# Redesigning a minibinder against a Stenotrophomonas RelE/ParE family toxin

The target was a type II toxin-antitoxin system RelE/ParE family toxin from Stenotrophomonas.

Target sequence: MIHDFAYGVGVKIYQVRITASAQGQLDAWEFEHSQKFDWSAADAYIDDFVEDARTLSDNPLRGTLVTVGGNVFRQITGLRTLCRISYDVDEDCAYVDVLDFRRASK

Starting binder sequence: GVVYLDSEEELRASLEDVYRDFLEVKANGSLSPKEVASLAEERAMSLVAKFESSEKREKLKALARALDKAKKEGGDAEKVIREAIRAV

Predicted complex (target, then binder):
């Protein structure tokens, strides 16, 4: 069986990790949505946020560098949700840590 | 900042809090079984943010989902909570 061409090549895929704080935002929004509609609808709604975060596995350095209170992190806008995603990149270990989701205003 | 709960003992204690609150509201007698289950669901979800562990957060969310199902289908919400406690 032939391995794909990504082994040992210059394609770098990051492991995206959602921090406890960012997960807490998603959990709160999941419950909010489940109460308005149902748990199935809430799952679908949250899946879009998770999928937007997962895009950071590829080329996470594309995000705009932002400094707030001496802390430096990166931001993108998620295409599915239009949320602003704040995250850190560890290039040595190939991790992305999602720090915050900011839902779009009405 | 935030101090998270993270031990199996703290998860069990949180589930026992849901059970205690459920029994208190049920004993009050002024709310329907669906309303009592809904309050227990809400209580379970309020505890999710206290845990850092995704496994423990998912156990509390699973309880909330089971309570929602019991609410909608006329199931035994008390039994759902007791089984969640037993599984820890």

All structures and outcomes here were computed, and none was confirmed by experiment.

Round 1. K79→R changed a residue on the binder's helix 4 that had no steady contact with the target. The variant was predicted to bind about as well, so the starting design remained the baseline. Arginine also stayed clear of the target, which probably explained the tie, although binder R57 lost its salt bridge to target D27.

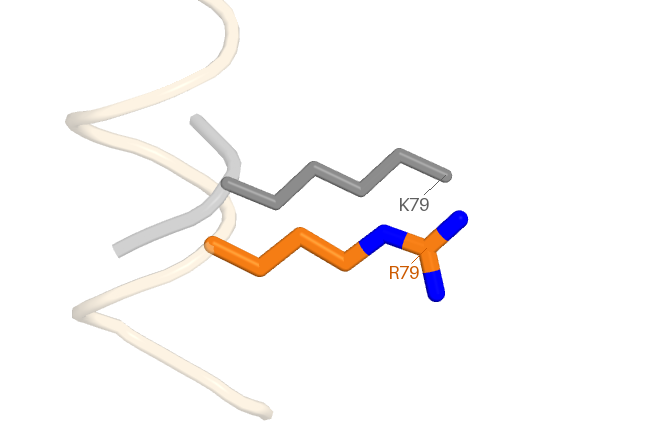
K79→R, with the old side chain gray and the new one orange; target residues, blue in close-ups, were too distant to draw. In every panel, a dashed line is a polar contact in that particular model; the description keeps to bonds found in a majority of the models.

Round 2. R65→K replaced a helix 3 arginine that formed salt bridges with target E30 and D43 and lay against target W39. The substitution seemed to leave predicted affinity higher, and it entered the baseline. Lysine kept D43 and W39 but gave up E30, while binder Y4 gained contact with target A20. These changes did not clearly explain the gain.

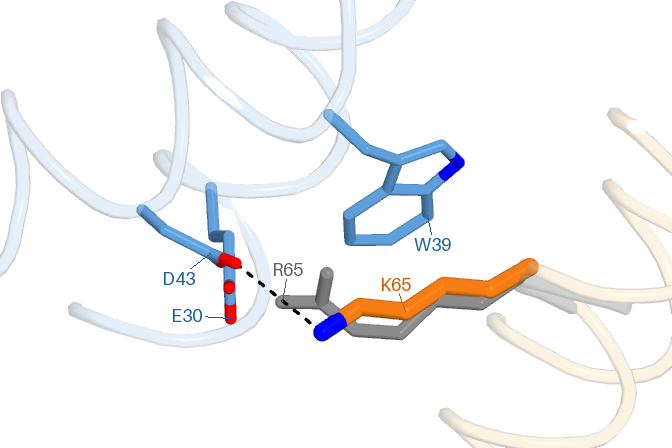
R65→K beside target E30, W39 and D43.

Round 3. E42→R + S54→N altered a helix 2 glutamate resting on target F31 and a helix 3 serine with no regular target partner. The baseline was outperformed in the prediction, and both substitutions were kept. R42 still met F31, N54 grazed target Q23, and binder K61 lost its packing against target D27 but kept the salt bridge. A positive charge may have suited this acidic site, though neither substitution was tested alone.

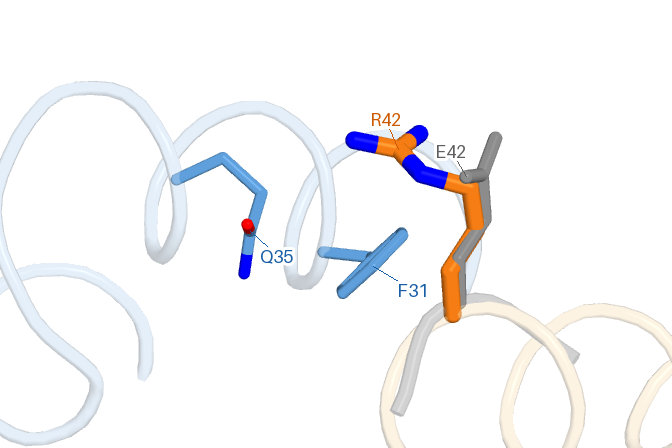
E42→R beside target F31 and Q35.

Round 4. K65→R reverted the lysine that touched target W39 and paired with target D43. Its computed effect was to reduce binding, so lysine stayed. Arginine retained both contacts and recovered the bridge to target E30. The contacts did not explain the loss, a reminder that an extra salt bridge need not improve a design.

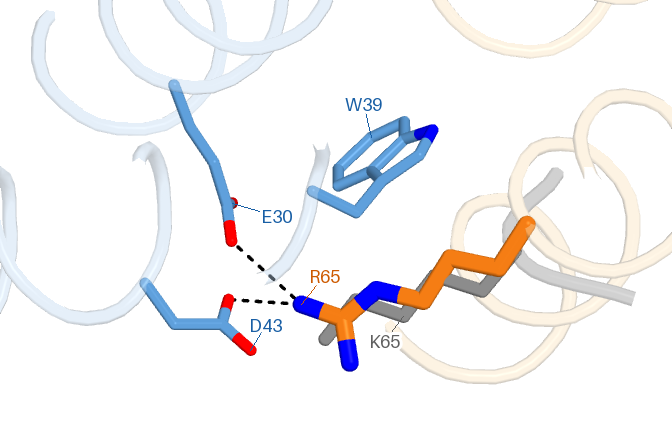
K65→R beside target E30, W39 and D43.

Round 5. E41→D + E52→K + K61→M changed three charged residues. E41, on helix 2, lay against target F31 and hydrogen-bonded to target Q35 and W39; loop residue E52 brushed target A20; and K61, on helix 3, bridged target D27 and E30. Swapping these in left a far weaker predicted binder, which was dropped. The variant could not be placed reliably on the target. Shortening E41 and removing K61's charge were both plausible causes.

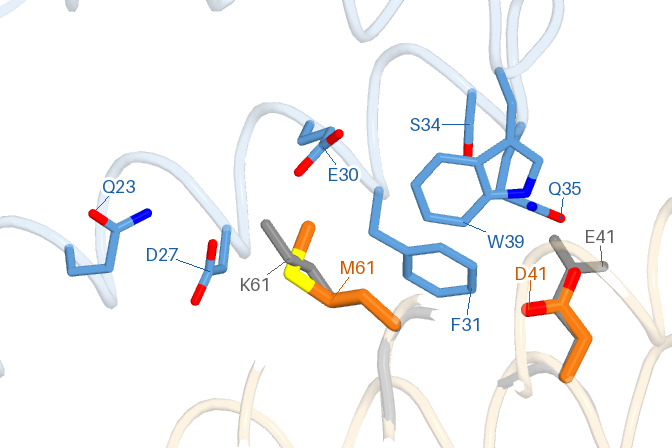
K61→M + E41→D laid onto the earlier design's pose, near target D27, E30, F31, Q35 and W39.

Round 6. M45→W enlarged a helix 2 methionine nestled against target F31 and W39. The variant was predicted to bind far worse and was set aside. No dependable binding arrangement emerged, perhaps because the rigid indole ring did not fit among the neighboring side chains of this baseline.

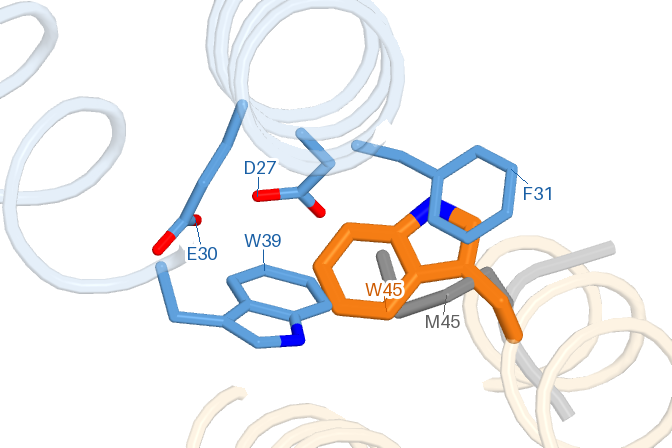
M45→W beside target D27, E30, F31 and W39.

Round 7. E41→M replaced the glutamate that touched target F31 and hydrogen-bonded to target Q35 and W39. Modelled affinity appeared far lower, and the baseline stood. Methionine kept only F31, while binder K61 settled against target D27 and binder D68 gained a hydrogen bond to W39. In this setting, those gains apparently could not replace the glutamate's hydrogen bonds.

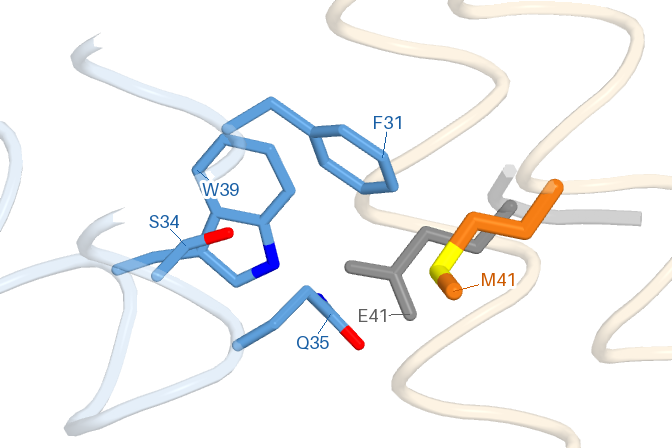
E41→M beside target F31, S34, Q35 and W39.

Round 8. E41→Q + R42→K + K72→S changed that same glutamate, the adjacent arginine on target F31, and a helix 3 lysine that skimmed target D38. The baseline remained by far the better predicted binder. The variant's placement was too uncertain to read contacts from, so the loss could not be traced to any one substitution.

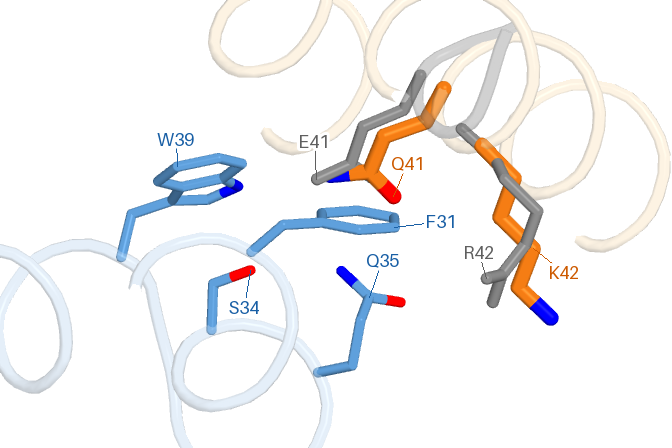
E41→Q + R42→K beside target F31, S34, Q35 and W39.

Round 9. E41→M + M45→W + K65→R changed three residues around target W39, of which E41 also met target F31 and Q35, M45 met F31, and K65 paired with target D43. Together they improved computed binding and became the baseline. M41 lay against F31 and Q35. W45 spread across target D27, E30, F31 and W39 and hydrogen-bonded to the D27 backbone, while R65 bridged E30 and D43 and kept W39. Binder D68 gained a hydrogen bond to W39, and binder Y4 and V48 left target A20 and D27, respectively. Each substitution had lost on its own against the same baseline, so their effects depended on one another. Possibly the flexible methionine let tryptophan settle in.

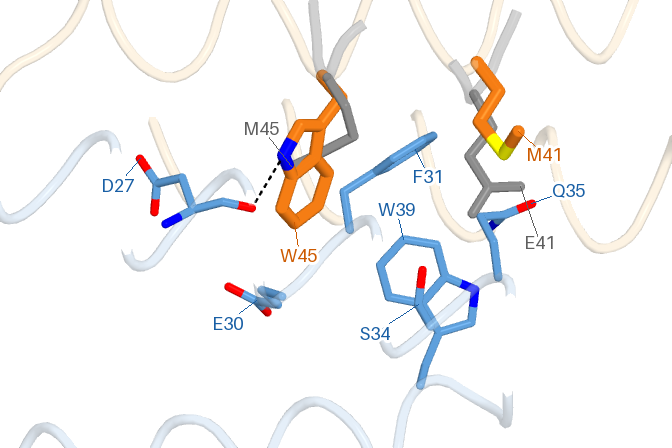
M45→W + E41→M among target D27, E30, F31, Q35 and W39.

Round 10. S14→A + L39→E + E58→Q altered helices 1, 2 and 3 at positions without lasting target contacts. Swapping them in gave a stronger predicted binder, and all three were carried forward. None of the new residues engaged the target, so the contacts offered no explanation. An indirect effect on the binder's helices was possible.

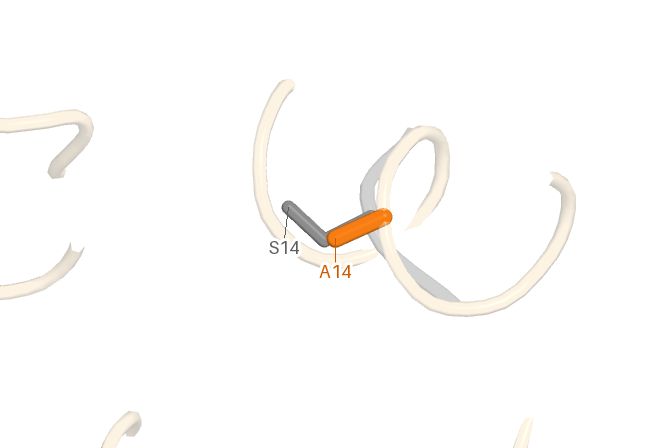
S14→A, with no target residue near enough to draw.

Round 11. R65→H replaced the arginine, which now rested on target W39 and bridged only target D43. The variant was predicted to bind far worse and was rejected. Histidine kept W39 but lost D43, probably because it is shorter and mostly uncharged. Binder M41 and W45 also lost packing against target Q35 and D27, respectively. New contacts from binder V2 to target A20 and binder R57 to target Q23 evidently did not compensate.

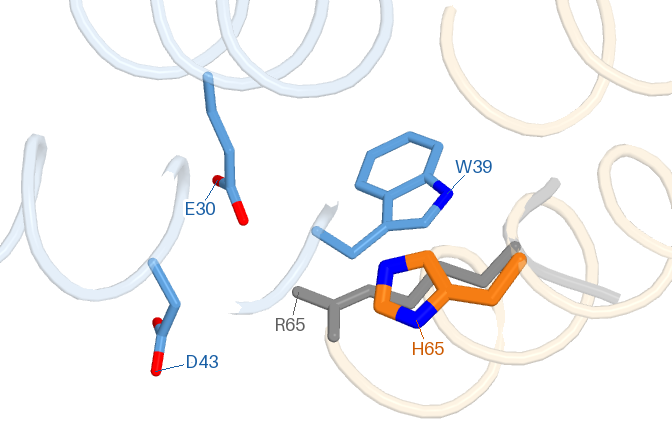
R65→H beside target E30, W39 and D43.

Round 12. R57→K + K61→T changed two helix 3 residues that formed salt bridges with target D27, with K61 also reaching target E30. The pair seemed to leave predicted affinity far lower and was discarded. No trustworthy complex emerged. Short, neutral threonine could not have supplied lysine's salt bridges, though its share of the loss was not isolated.

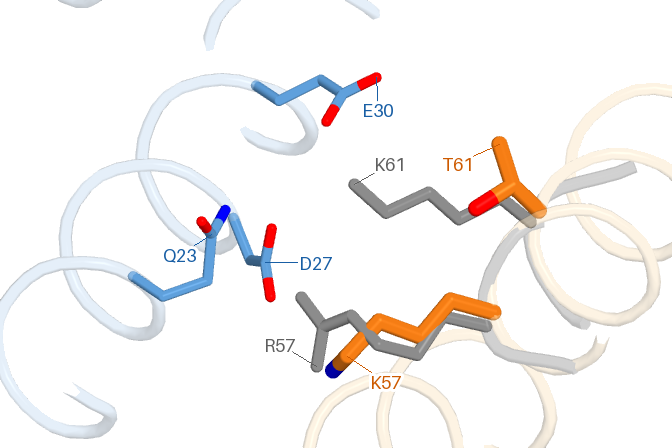
K61→T + R57→K laid onto the earlier design's pose, near target Q23, D27 and E30.

Round 13. K61→H + R65→H + K72→Y placed rings along helix 3, where K61 paired with target D27 and E30, R65 met target D43 and W39, and K72 grazed target S34. The baseline was much the better binder in the prediction and was retained. The variant had no well-defined position on the target, plausibly because so much positive charge was removed opposite acidic residues.

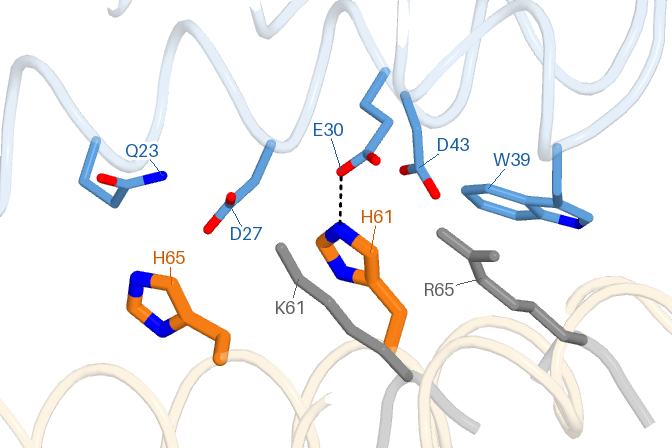
K61→H + R65→H near target D27, E30, W39 and D43.

Round 14. W45→F shrank the ring that covered target D27, E30, F31 and W39 and hydrogen-bonded to the D27 backbone. It sharply reduced modelled binding, so tryptophan stayed. The new contacts could not be determined reliably. Phenylalanine offers less surface and lacks the indole NH donor, and either difference may have mattered.

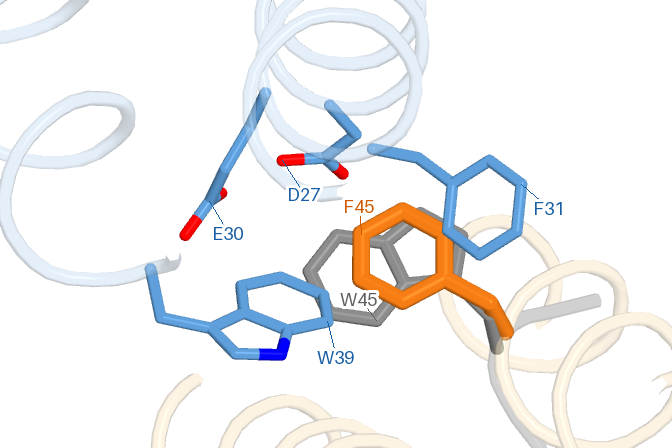
W45→F beside target D27, E30, F31 and W39.

Round 15. R57→K + K71→D replaced the arginine paired with target D27 and a helix 3 lysine in faint contact with target Q35. Swapping these in left a weaker predicted binder, and neither was kept. K57 preserved the salt bridge, whereas D71 had no stable contact. Lysine may have made a poorer bridge, or the added negative charge may have been unfavorable near this acidic surface.

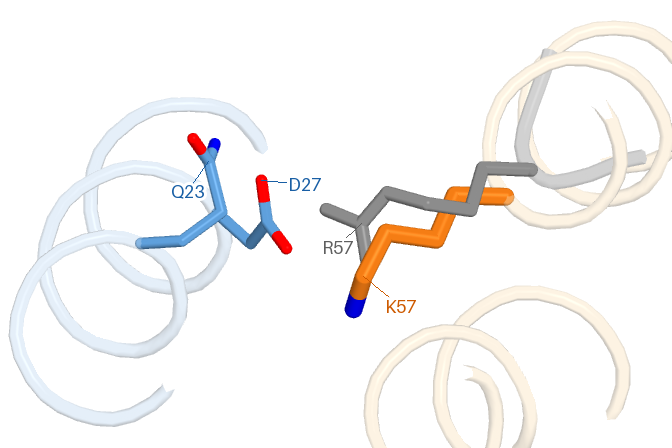
R57→K beside target Q23 and D27.

Round 16. E8→P changed a helix 1 glutamate that made no consistent target contact. The variant was expected to bind about as well, and the baseline was unchanged. Proline likewise stayed out of the interface. It often disrupts helices, but was probably tolerated here because it sat near the start of one.

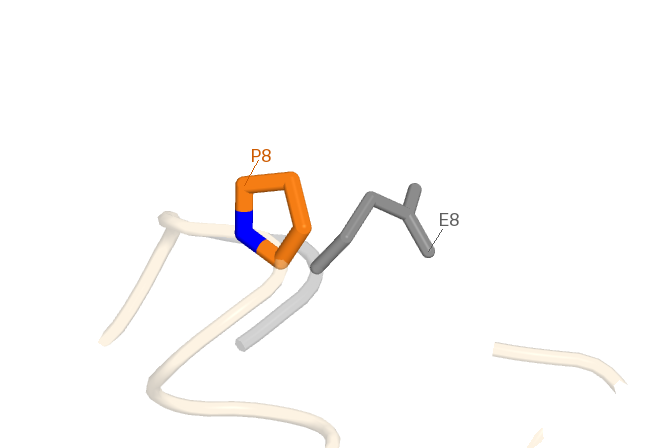
E8→P, with no target residue near enough to draw.

Round 17. M41→L + R42→G altered two helix 2 residues lying against target F31, with M41 also touching target Q35. Computed affinity appeared far lower, and the pair was dropped. Leucine kept F31 but missed Q35, and glycine scarcely reached F31. Thinner packing, glycine's tendency to loosen helices, or both could have been responsible.

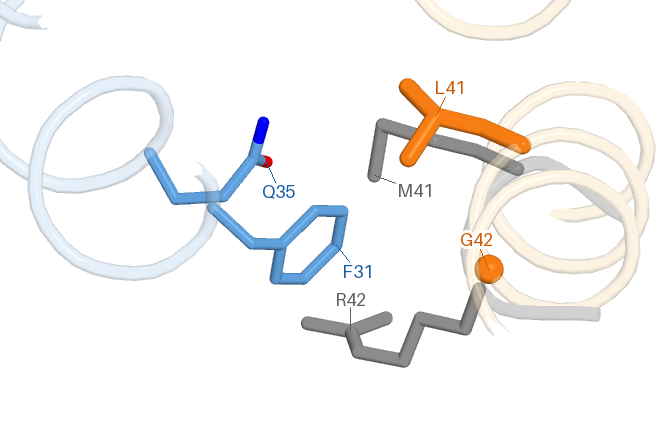
M41→L + R42→G beside target F31 and Q35.

Round 18. R57→Q replaced the arginine that bridged target D27 with a neutral amide. The baseline remained the better predicted binder by a wide margin. Glutamine made no lasting target contact, which suggested that the charge pair with D27 was important and polarity alone was not enough.

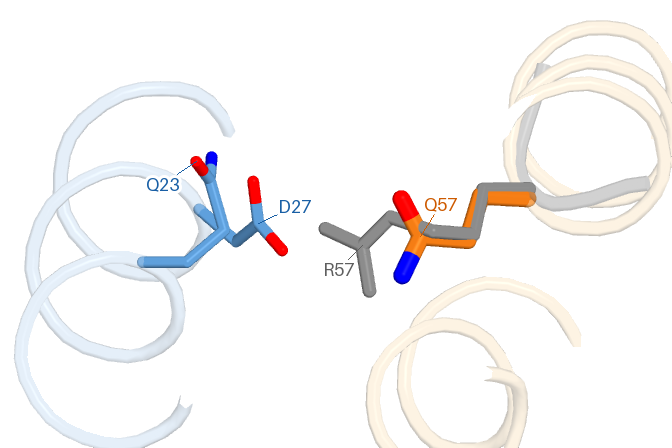
R57→Q beside target Q23 and D27.

Round 19. Y4→F + R57→N + D68→N changed a loop tyrosine brushing target A20, the arginine paired with target D27, and a helix 3 aspartate that hydrogen-bonded to target Q35 and W39 and leaned on the latter. The combination greatly reduced predicted binding and was not adopted. No reliable bound arrangement was found. Losing the charge at position 57 was a likely contributor, given round 18, but the other substitutions could not be judged separately.

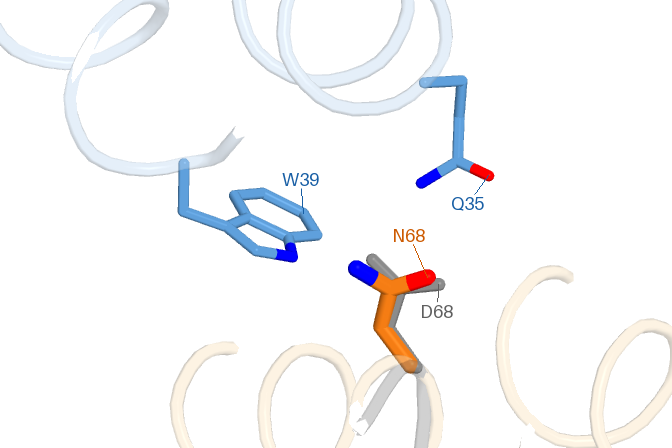
D68→N laid onto the earlier design's pose, near target Q35 and W39.

The best design overall was the baseline set in round 10, predicted to bind far better than the start and with a confidently modelled interface. It carried S14→A + L39→E + E41→M + E42→R + M45→W + S54→N + E58→Q, with position 65 back at its original arginine.

Final binder sequence: GVVYLDSEEELRAALEDVYRDFLEVKANGSLSPKEVASEAMRRAWSLVAKFESNEKRQKLKALARALDKAKKEGGDAEKVIREAIRAV

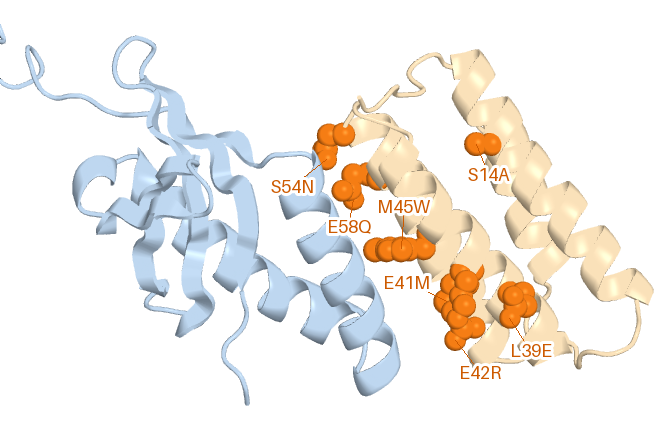
The final complex, with the target pale blue, the binder pale orange and the side chains that differ from the start as orange spheres.

The predictions favored a binder whose helix 2 covered the target's aromatic residues and whose helix 3 matched its acidic ones. On helix 2, that meant tryptophan at 45, spanning target F31 and W39 and bonding to the target D27 backbone, with the long side chains of M41 and R42 against F31. M41 and W45 were favored only when introduced together, alongside R65.

On helix 3, the predictions favored long, positive side chains: R57 for target D27, K61 for target D27 and E30, and R65 for target D43, although lysine did better at 65 before M41 and W45 arrived. Binder D68 added hydrogen bonds to target Q35 and W39. Designs with neutral or mostly neutral residues at 57, 61 or 65, phenylalanine at 45, or leucine and glycine at 41 and 42 were all predicted to bind far worse, though position 61 was never changed alone.